The target was a winged helix DNA-binding domain-containing protein from Streptomycetaceae.

Target sequence: MNGLDPILHQPTRLTVLAFLSGCQEAEFSVVRDYCQVSDSVLSKTAAGLEAAGHLRARKGYVGKRPRTWLSATPQGRAALAAHLAALQRLVATAEAAGSASGRASDAVSGAEPEPGSAGADG

Starting antibody Fv, numbered sequentially along each chain: VH: QVQLVQSGAEVKKPGASVKVSCKASGYTFTMYAMHWVRQAPGQGLEWMGRIFPIGGVTKYAPRLQDRVTMTRDTSTSTVYMELSSLRSEDTAVYYCARDFSDESFYWGQGTTVTVSS VL: DVVMTQSPLSLPVTLGQPASISCKSSQSLYSEYYGTDLNWFQQRPGQSPRRLIYEVDSRDSGVPDRFSGSGSGTDFTLKISRVEAEDVGVYYCMQTQGLNYTFGQGTRLEIK

Structure prediction before any mutation:
Amino acid sequence: MNGLDPILHQPTRLTVLAFLSGCQEAEFSVVRDYCQVSDSVLSKTAAGLEAAGHLRARKGYVGKRPRTWLSATPQGRAALAAHLAALQRLVATAEAAGSASGRASDAVSGAEPEPGSAGADG
Amino acid sequence: QVQLVQSGAEVKKPGASVKVSCKASGYTFTMYAMHWVRQAPGQGLEWMGRIFPIGGVTKYAPRLQDRVTMTRDTSTSTVYMELSSLRSEDTAVYYCARDFSDESFYWGQGTTVTVSS
Amino acid sequence: DVVMTQSPLSLPVTLGQPASISCKSSQSLYSEYYGTDLNWFQQRPGQSPRRLIYEVDSRDSGVPDRFSGSGSGTDFTLKISRVEAEDVGVYYCMQTQGLNYTFGQGTRLEIK
């Protein structure tokens, strides 16, 4: 699995955890607005990250109004860092293979098509 | 002291584009969404969309999404709203506003855009 | 989209008398995660709008206590216990729960 974390391989899960890693705690509505998703989508995303141990949801009240705060756990921050390192290694390996293939393919007519580039450094 | 300072008034012909700027100060620019709201003469407020400066993530009102583009420059703490294919109905005062759930909306001074032939 | 409907659209009031403005949403604004994110704005003549009330009934900083908000679900009210001359302007409700934020049409408050 190239060292990629399957929990974080979903774009919304990655985005939520990355945002929360930059702060101690954020209100549910702030994370929802940043990710541009519905309450339902964020709730499901947060539940998945919480089940994986990457996110903590804290429920409470301000006066009579419910509030939910989200935070990344130390385990979640470490998982994000490992996932980013795995992506960096994937890009570096593809660049090395593309450079070697490029030099070889000039000598061989009808060589296989140039492989697609990996995504931007992430 | 949060401040939002907008660019000056514009006069445009139909079919042109306008780009209004909103320079923010007094807070951490990247941590709060910026909204754009307009008000035609004698009319109510119309939400146009928002941009979250971290990541440049945008959401536009469906009525305007084909013609509006919002961008930001984090190095100058400035957001931009560009409206293309201008019509006379786009004559309005355009406001930027910073949102935060437990604080006031902080509003820019408004930018008058007049679309006339 | 959530539609916000205000009534009345025009509200003449005698100085010192109470005023009441209704706002109705086309769907419930309640969220189990953060409650109800319903706001009231005031726009005085020639000025930028100013938020008065957030989360149904919480006054913004510097807003006089003669302003109060109430309601739940789809029905919301802004009240001014005693109207003063500085209260002249247009009042808007706004919802922020939906993916697209929307304003009511506005209520013009005037001194008669």

All structures and effects on binding described here were computed, and none has been tested at the bench.

The first mutant changed light Y to T at position 33, in CDR-L1. The tyrosine had rested against target F28, D39, S43 and T68, hydrogen bonding to S43 and pairing backbones with T68. In this variant, predicted recognition of the target was far poorer, so the start remained the working design. No reliable pose emerged, but threonine was probably too small to cover the same surface as the ring.

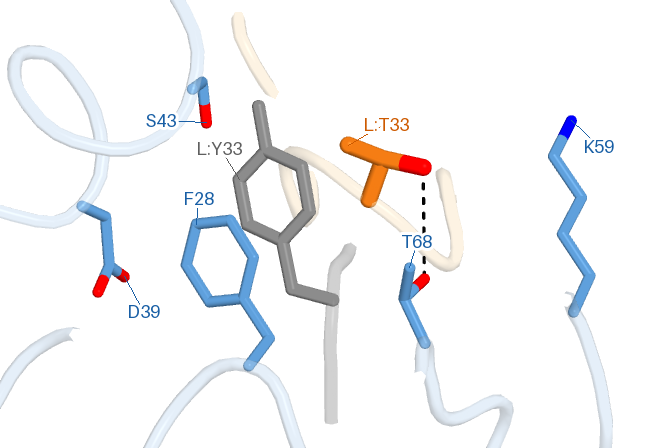
Light Y to T at position 33, with the old side chain gray, the new one orange and target F28, D39, S43, K59 and T68 blue. Dashes in these pictures mark polar contacts in a single prediction; a bond that most other predictions lack is treated as absent in the text.

The second paired light Y to L at position 33 with heavy I to V at position 54, where the isoleucine had grazed target Y34. The prediction was a regression from the working design. The pose was again uncertain, though the result hinted that hydrophobic bulk could not replace a flat ring.

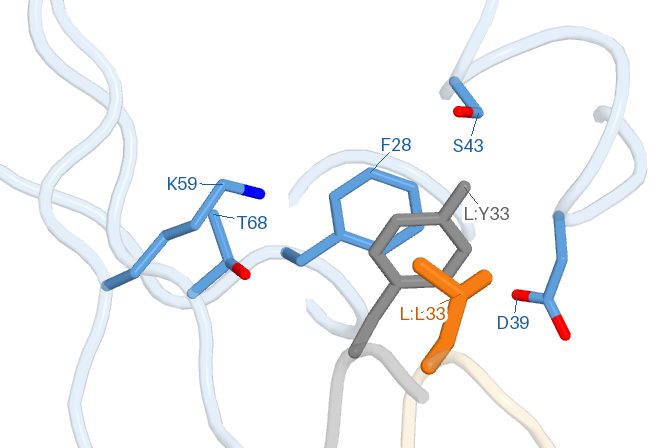
Light Y to L at position 33, beside target F28, D39, S43 and T68.

Next, light Y to A at position 33 came with light G to S at position 35 and heavy R to E at position 50. The glycine had brushed target P66 and R67, and the arginine had hydrogen bonded to the backbone of target D33. These edits seemed to leave predicted affinity far lower. The complex could not be modelled with confidence; losing the ring and putting an acid near target D33 were both plausible costs.

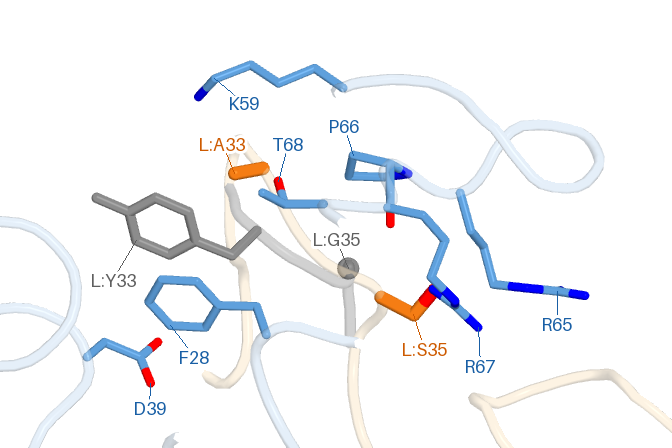
Light Y to A at position 33 and G to S at position 35, laid onto the earlier pose near target F28, P66, R67 and T68.

Another mutant combined heavy F to V at position 52, heavy K to N at position 59 and light Y to N at position 101. The phenylalanine had lain against target D33 and Y34, the lysine had skimmed target Q36, and the tyrosine had hydrogen bonded to target D33. Modelled recognition was poorer. No dependable pose was available, but the shorter side chains may have left target D33 poorly held.

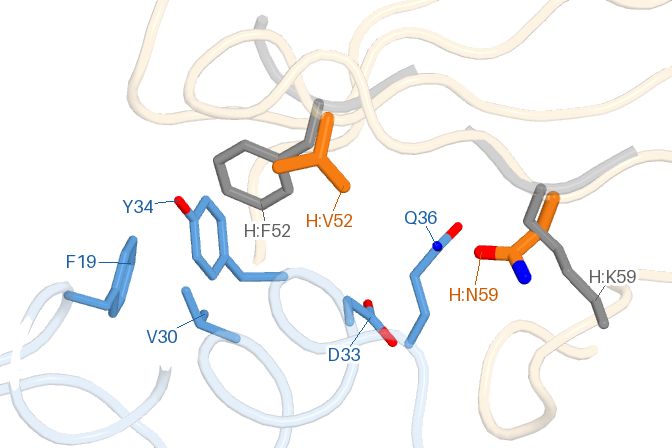
Heavy F to V at position 52 and K to N at position 59, laid onto the earlier pose near target D33, Y34 and Q36.

Light Y to H at position 33 was tried with heavy S to L at position 101 and light Q to S at position 97. The old serine had just reached target E27, and the glutamine target R32 and D39. This was a predicted improvement and became the working design. Histidine kept the packing on target F28 and T68 and the backbone pairing, with hydrogen bonds to target S43 and T68. The light S97 backbone bonded to target R32, and heavy L101 brushed target E27 and S29. Elsewhere, heavy R50 settled against target D33 and light E32 formed a salt bridge with target K59. Any of the three edits could have supplied the gain.

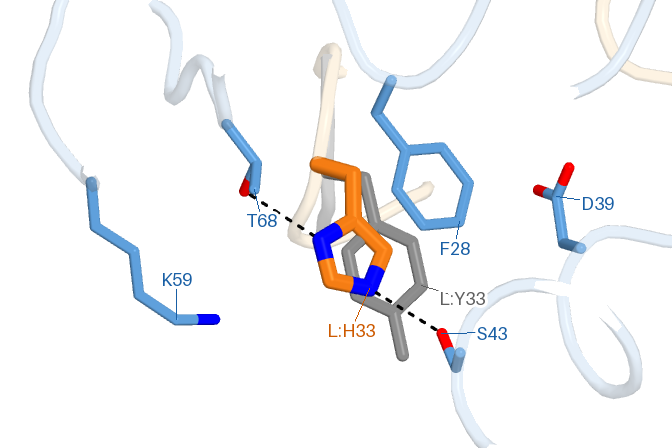
Light Y to H at position 33, beside target F28, S43, K59 and T68.

Heavy M to K at position 31 altered a CDR-H1 residue with no consistent target contact. It appeared to leave computed affinity higher and was carried forward. The lysine made no lasting contact either, while packing on target R32 passed from light Y34 to light L99. The contacts did not clearly explain the gain.

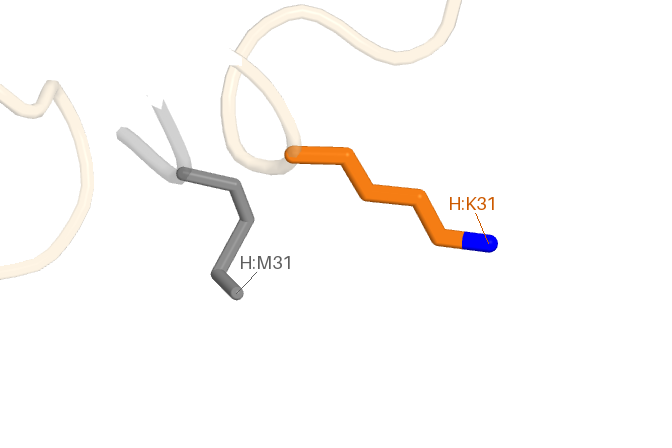
Heavy M to K at position 31, with no target residue near enough to draw.

Heavy F to A at position 105 was paired with light G to Q at position 98. The phenylalanine had no regular target contact, and the glycine had grazed target R32. In this variant, predicted recognition was poorer. Neither new residue added a contact, but heavy R50 lost a salt bridge to target D33, and light L99 shifted from target R32 and V37 to D33. Removing the phenylalanine may have unsettled the loops from within.

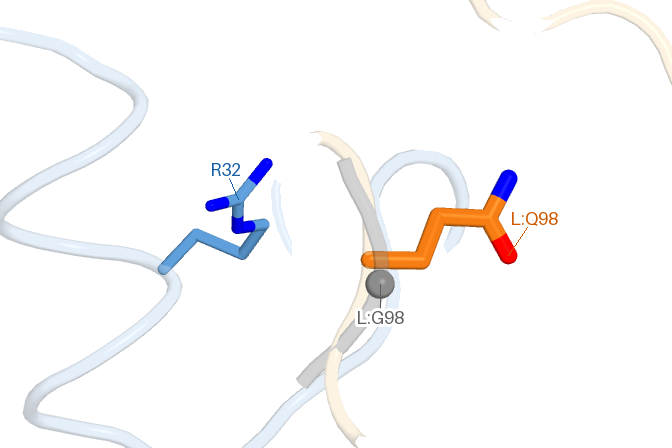
Light G to Q at position 98, beside target R32.

Two reversions, heavy L to S at position 101 and light H to Y at position 33, came with light S to N at position 58. In the working design, the leucine lay against target S29, the histidine held target F28 and T68, and light S58 hydrogen bonded to target R65. The computed result was a step back. Tyrosine still fitted its site, and heavy F52 and I54 gained packing, but heavy S101 lost touch with the target and light N58 only skimmed target R65. Either loss could have mattered, as could the exchange of rings.

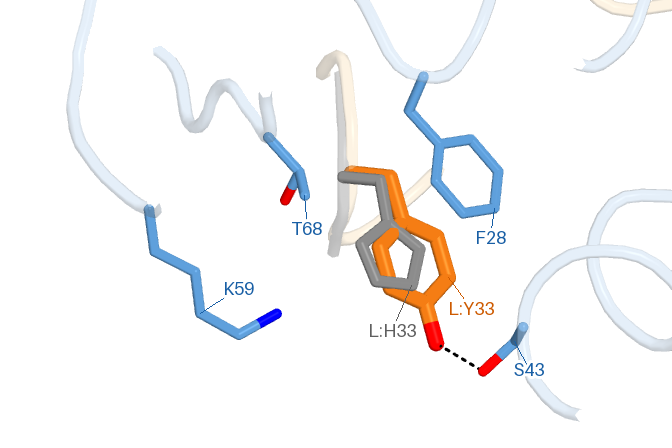
Light H to Y at position 33, beside target F28, S43, K59 and T68.

The next mutant carried heavy V to L at position 57, light Y to Q at position 34 and light G to W at position 98. The valine had touched target Y34 and Q36. Light Y34 had packed against target F28, S29 and D39 and hydrogen bonded to R32 and D39. The edits seemed to leave expected affinity lower. Glutamine bonded to target S29 and R67 but let go of R32 and D39, leucine lost target Q36, and tryptophan, like glycine, merely grazed target R32. The lost tyrosine bonds were a likely contributor.

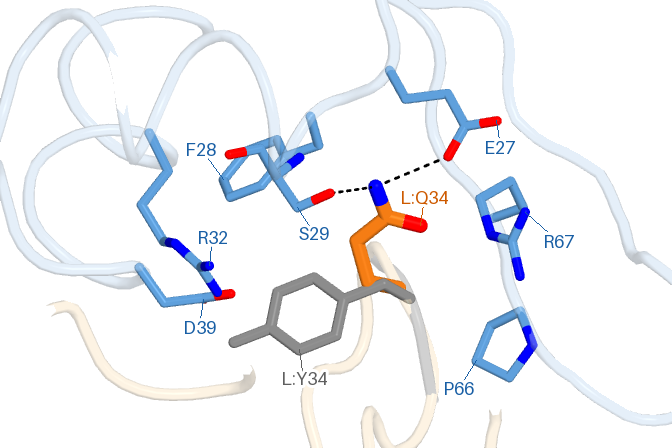
Light Y to Q at position 34, among target F28, S29, R32, D39 and R67.

Light D to A at position 60, which had no persistent target contact, accompanied light G to S at position 98, on the fringe of target R32. Predicted recognition was better, and both edits joined the working design. Alanine stayed clear of the target, serine lightly touched target R32 and D33, and heavy R50 lost its bond to the target D33 backbone. None of this accounted well for the gain.

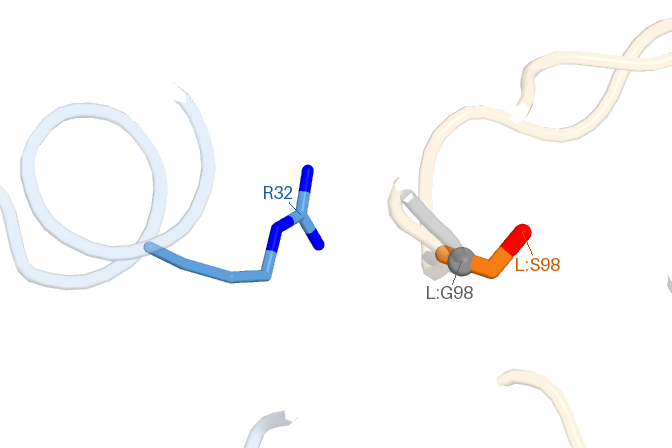
Light G to S at position 98, beside target R32.

Light D to S at position 57 was tried with light S to N at position 97. The aspartate had formed salt bridges with target K64 and R65, and the light S97 backbone had bonded to target R32. The prediction showed essentially no change from the working design, which was retained. Light S57 hydrogen bonded to target R65, light N97 kept the backbone bond, and light S31 gained a bond to target D39. The salt bridges looked replaceable, as exposed ones often are.

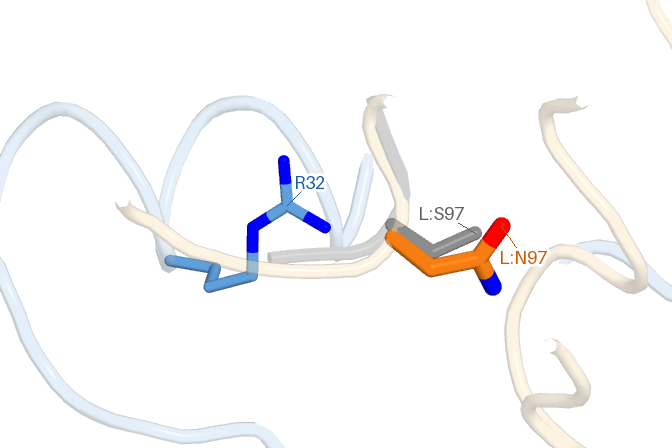
Light S to N at position 97, beside target R32.

Light H to F at position 33 replaced the ring that packed on target F28 and T68 and hydrogen bonded to the latter. It seemed to leave predicted affinity about where it was, and histidine stayed. Phenylalanine lay against target F28, D39 and S43 and preserved the backbone pairing with T68, while light S31 bonded to target D39. An aromatic ring apparently mattered more here than a side-chain hydrogen bond.

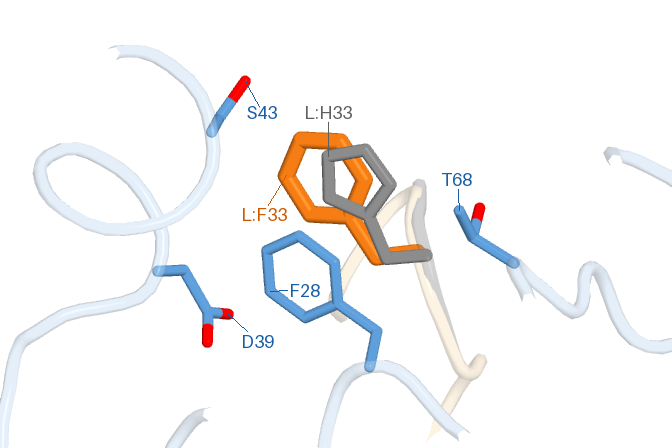
Light H to F at position 33, beside target F28, D39, S43 and T68.

Light Y to K at position 34 was combined with light G to M at position 35. The tyrosine had spanned target F28, S29, R32 and D39, with a backbone bond to R67, and the glycine had sat by target P66 and R67. Modelled recognition was far poorer. Lysine turned toward target E27 and R67, forming a salt bridge with the former, methionine leaned on target R65, and light D57 lost its bridge to target K64. The new ion pair probably could not repay the tyrosine's contacts, and replacing glycine may also have strained the loop.

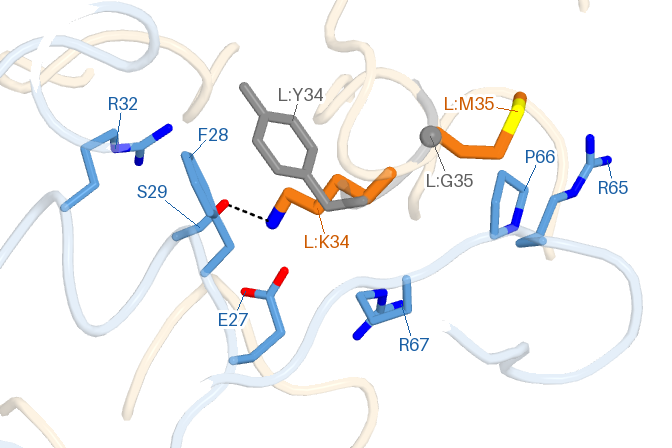
Light Y to K at position 34 and G to M at position 35, near target E27, F28, R65 and R67.

Light Y to D at position 34 came with heavy G to L at position 55, where glycine had brushed target Y34. This was a predicted regression. Leucine remained equally peripheral. Aspartate kept the packing on target F28 and S29 and bonded to the S29 backbone, but it lost the bonds to target R32 and D39 and brought a negative charge close to the latter. Those costs plausibly outweighed new contacts from heavy I54 and light Y30 and S31.

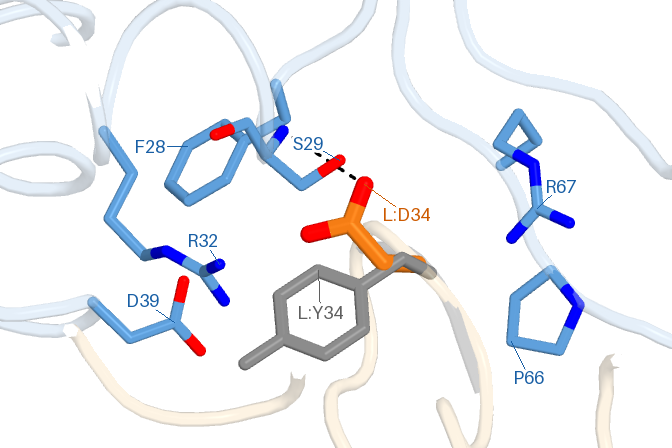
Light Y to D at position 34, among target F28, S29, R32 and D39.

In CDR-L3, light L to P at position 99 accompanied light Y to F at position 101. The leucine had covered target R32, Q36 and V37, and the tyrosine had hydrogen bonded to target D33. The pair appeared to leave computed affinity lower. Proline only brushed target D33 and V37, and phenylalanine rested on D33 with no hydroxyl to offer it. Either loss could have been responsible, even though heavy R50 regained its bond to the target D33 backbone.

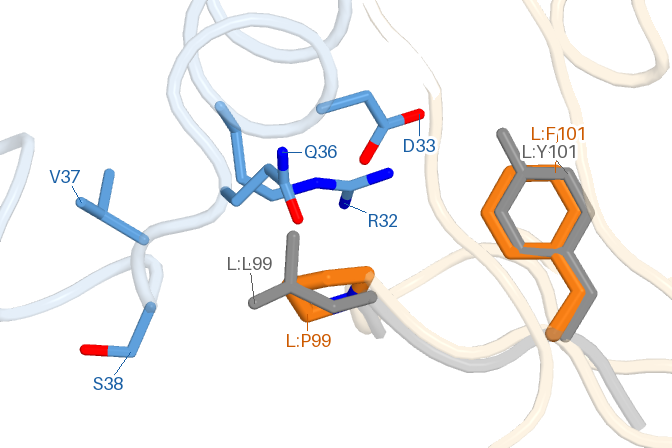
Light L to P at position 99 and Y to F at position 101, near target R32, D33, Q36 and V37.

Light Y to D at position 34 was then paired with light S to E at position 98, where serine had skimmed target R32 and D33. In this variant, predicted recognition was poorer. Glutamate only grazed target R32, without a salt bridge, while aspartate sat near both target E27 and D39, again suggesting repulsion. Both aspartate mutants also lost the bridge from light D57 to target K64, although that loss had been tolerated earlier.

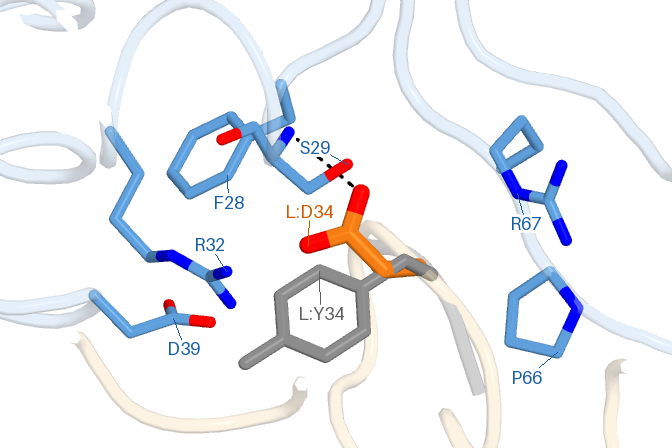
Light Y to D at position 34, among target F28, S29, R32, D39 and R67.

Light Y to E at position 101 exchanged the tyrosine bonded to target D33 for an acid. The prediction was a regression from the working design. The hydrogen bond gave way to two neighbouring negative charges, which probably repelled each other. Heavy L101 also slid from target S29 to E27, and light Y34 replaced light L99 against target R32.

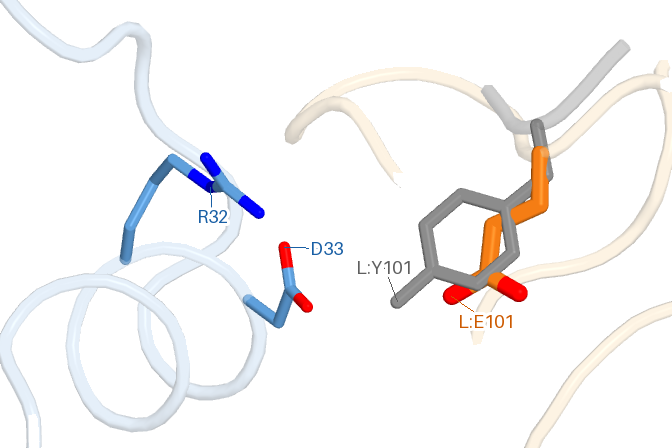
Light Y to E at position 101, beside target R32 and D33.

The best design of the series carried heavy K31 and L101 with light H33, A60, S97 and S98. It was predicted to be far better than the start, and its interface was modelled with confidence.

Final antibody Fv: VH: QVQLVQSGAEVKKPGASVKVSCKASGYTFTKYAMHWVRQAPGQGLEWMGRIFPIGGVTKYAPRLQDRVTMTRDTSTSTVYMELSSLRSEDTAVYYCARDFLDESFYWGQGTTVTVSS VL: DVVMTQSPLSLPVTLGQPASISCKSSQSLYSEHYGTDLNWFQQRPGQSPRRLIYEVDSRASGVPDRFSGSGSGTDFTLKISRVEAEDVGVYYCMQTSSLNYTFGQGTRLEIK

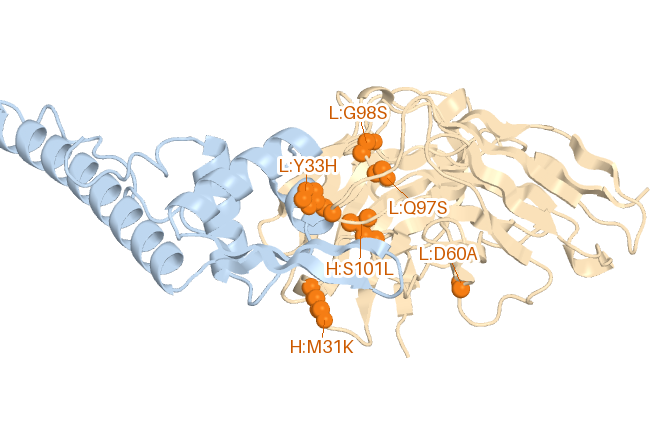
The whole final complex, with the target pale blue, the binder pale orange and the side chains that differ from the start as orange spheres.

Overall, the predictions favored two adjacent rings in CDR-L1 against target F28. Light position 33 suited histidine, phenylalanine or tyrosine, with its backbone paired to target T68, while mutants with small or aliphatic residues there ranked lower. Light position 34 did best as tyrosine, bonding to target R32 and D39, with glycine after it, though neither was edited alone.

Around target D33, the models preferred a hydrogen-bonding tyrosine at light 101, arginine at heavy 50 and a ring at heavy 52. Leucines at light 99 and heavy 101 packed against the neighbouring target V37 and S29, respectively, although their value was inferred only from combined edits. The target's basic K64, R65 and R67 were met by light E55, D57 and S58, with serine tolerated at light 57. The predictions argued against shrinking the rings, and against acids at light 34, light 101 or heavy 50, where they would face the target's own aspartates.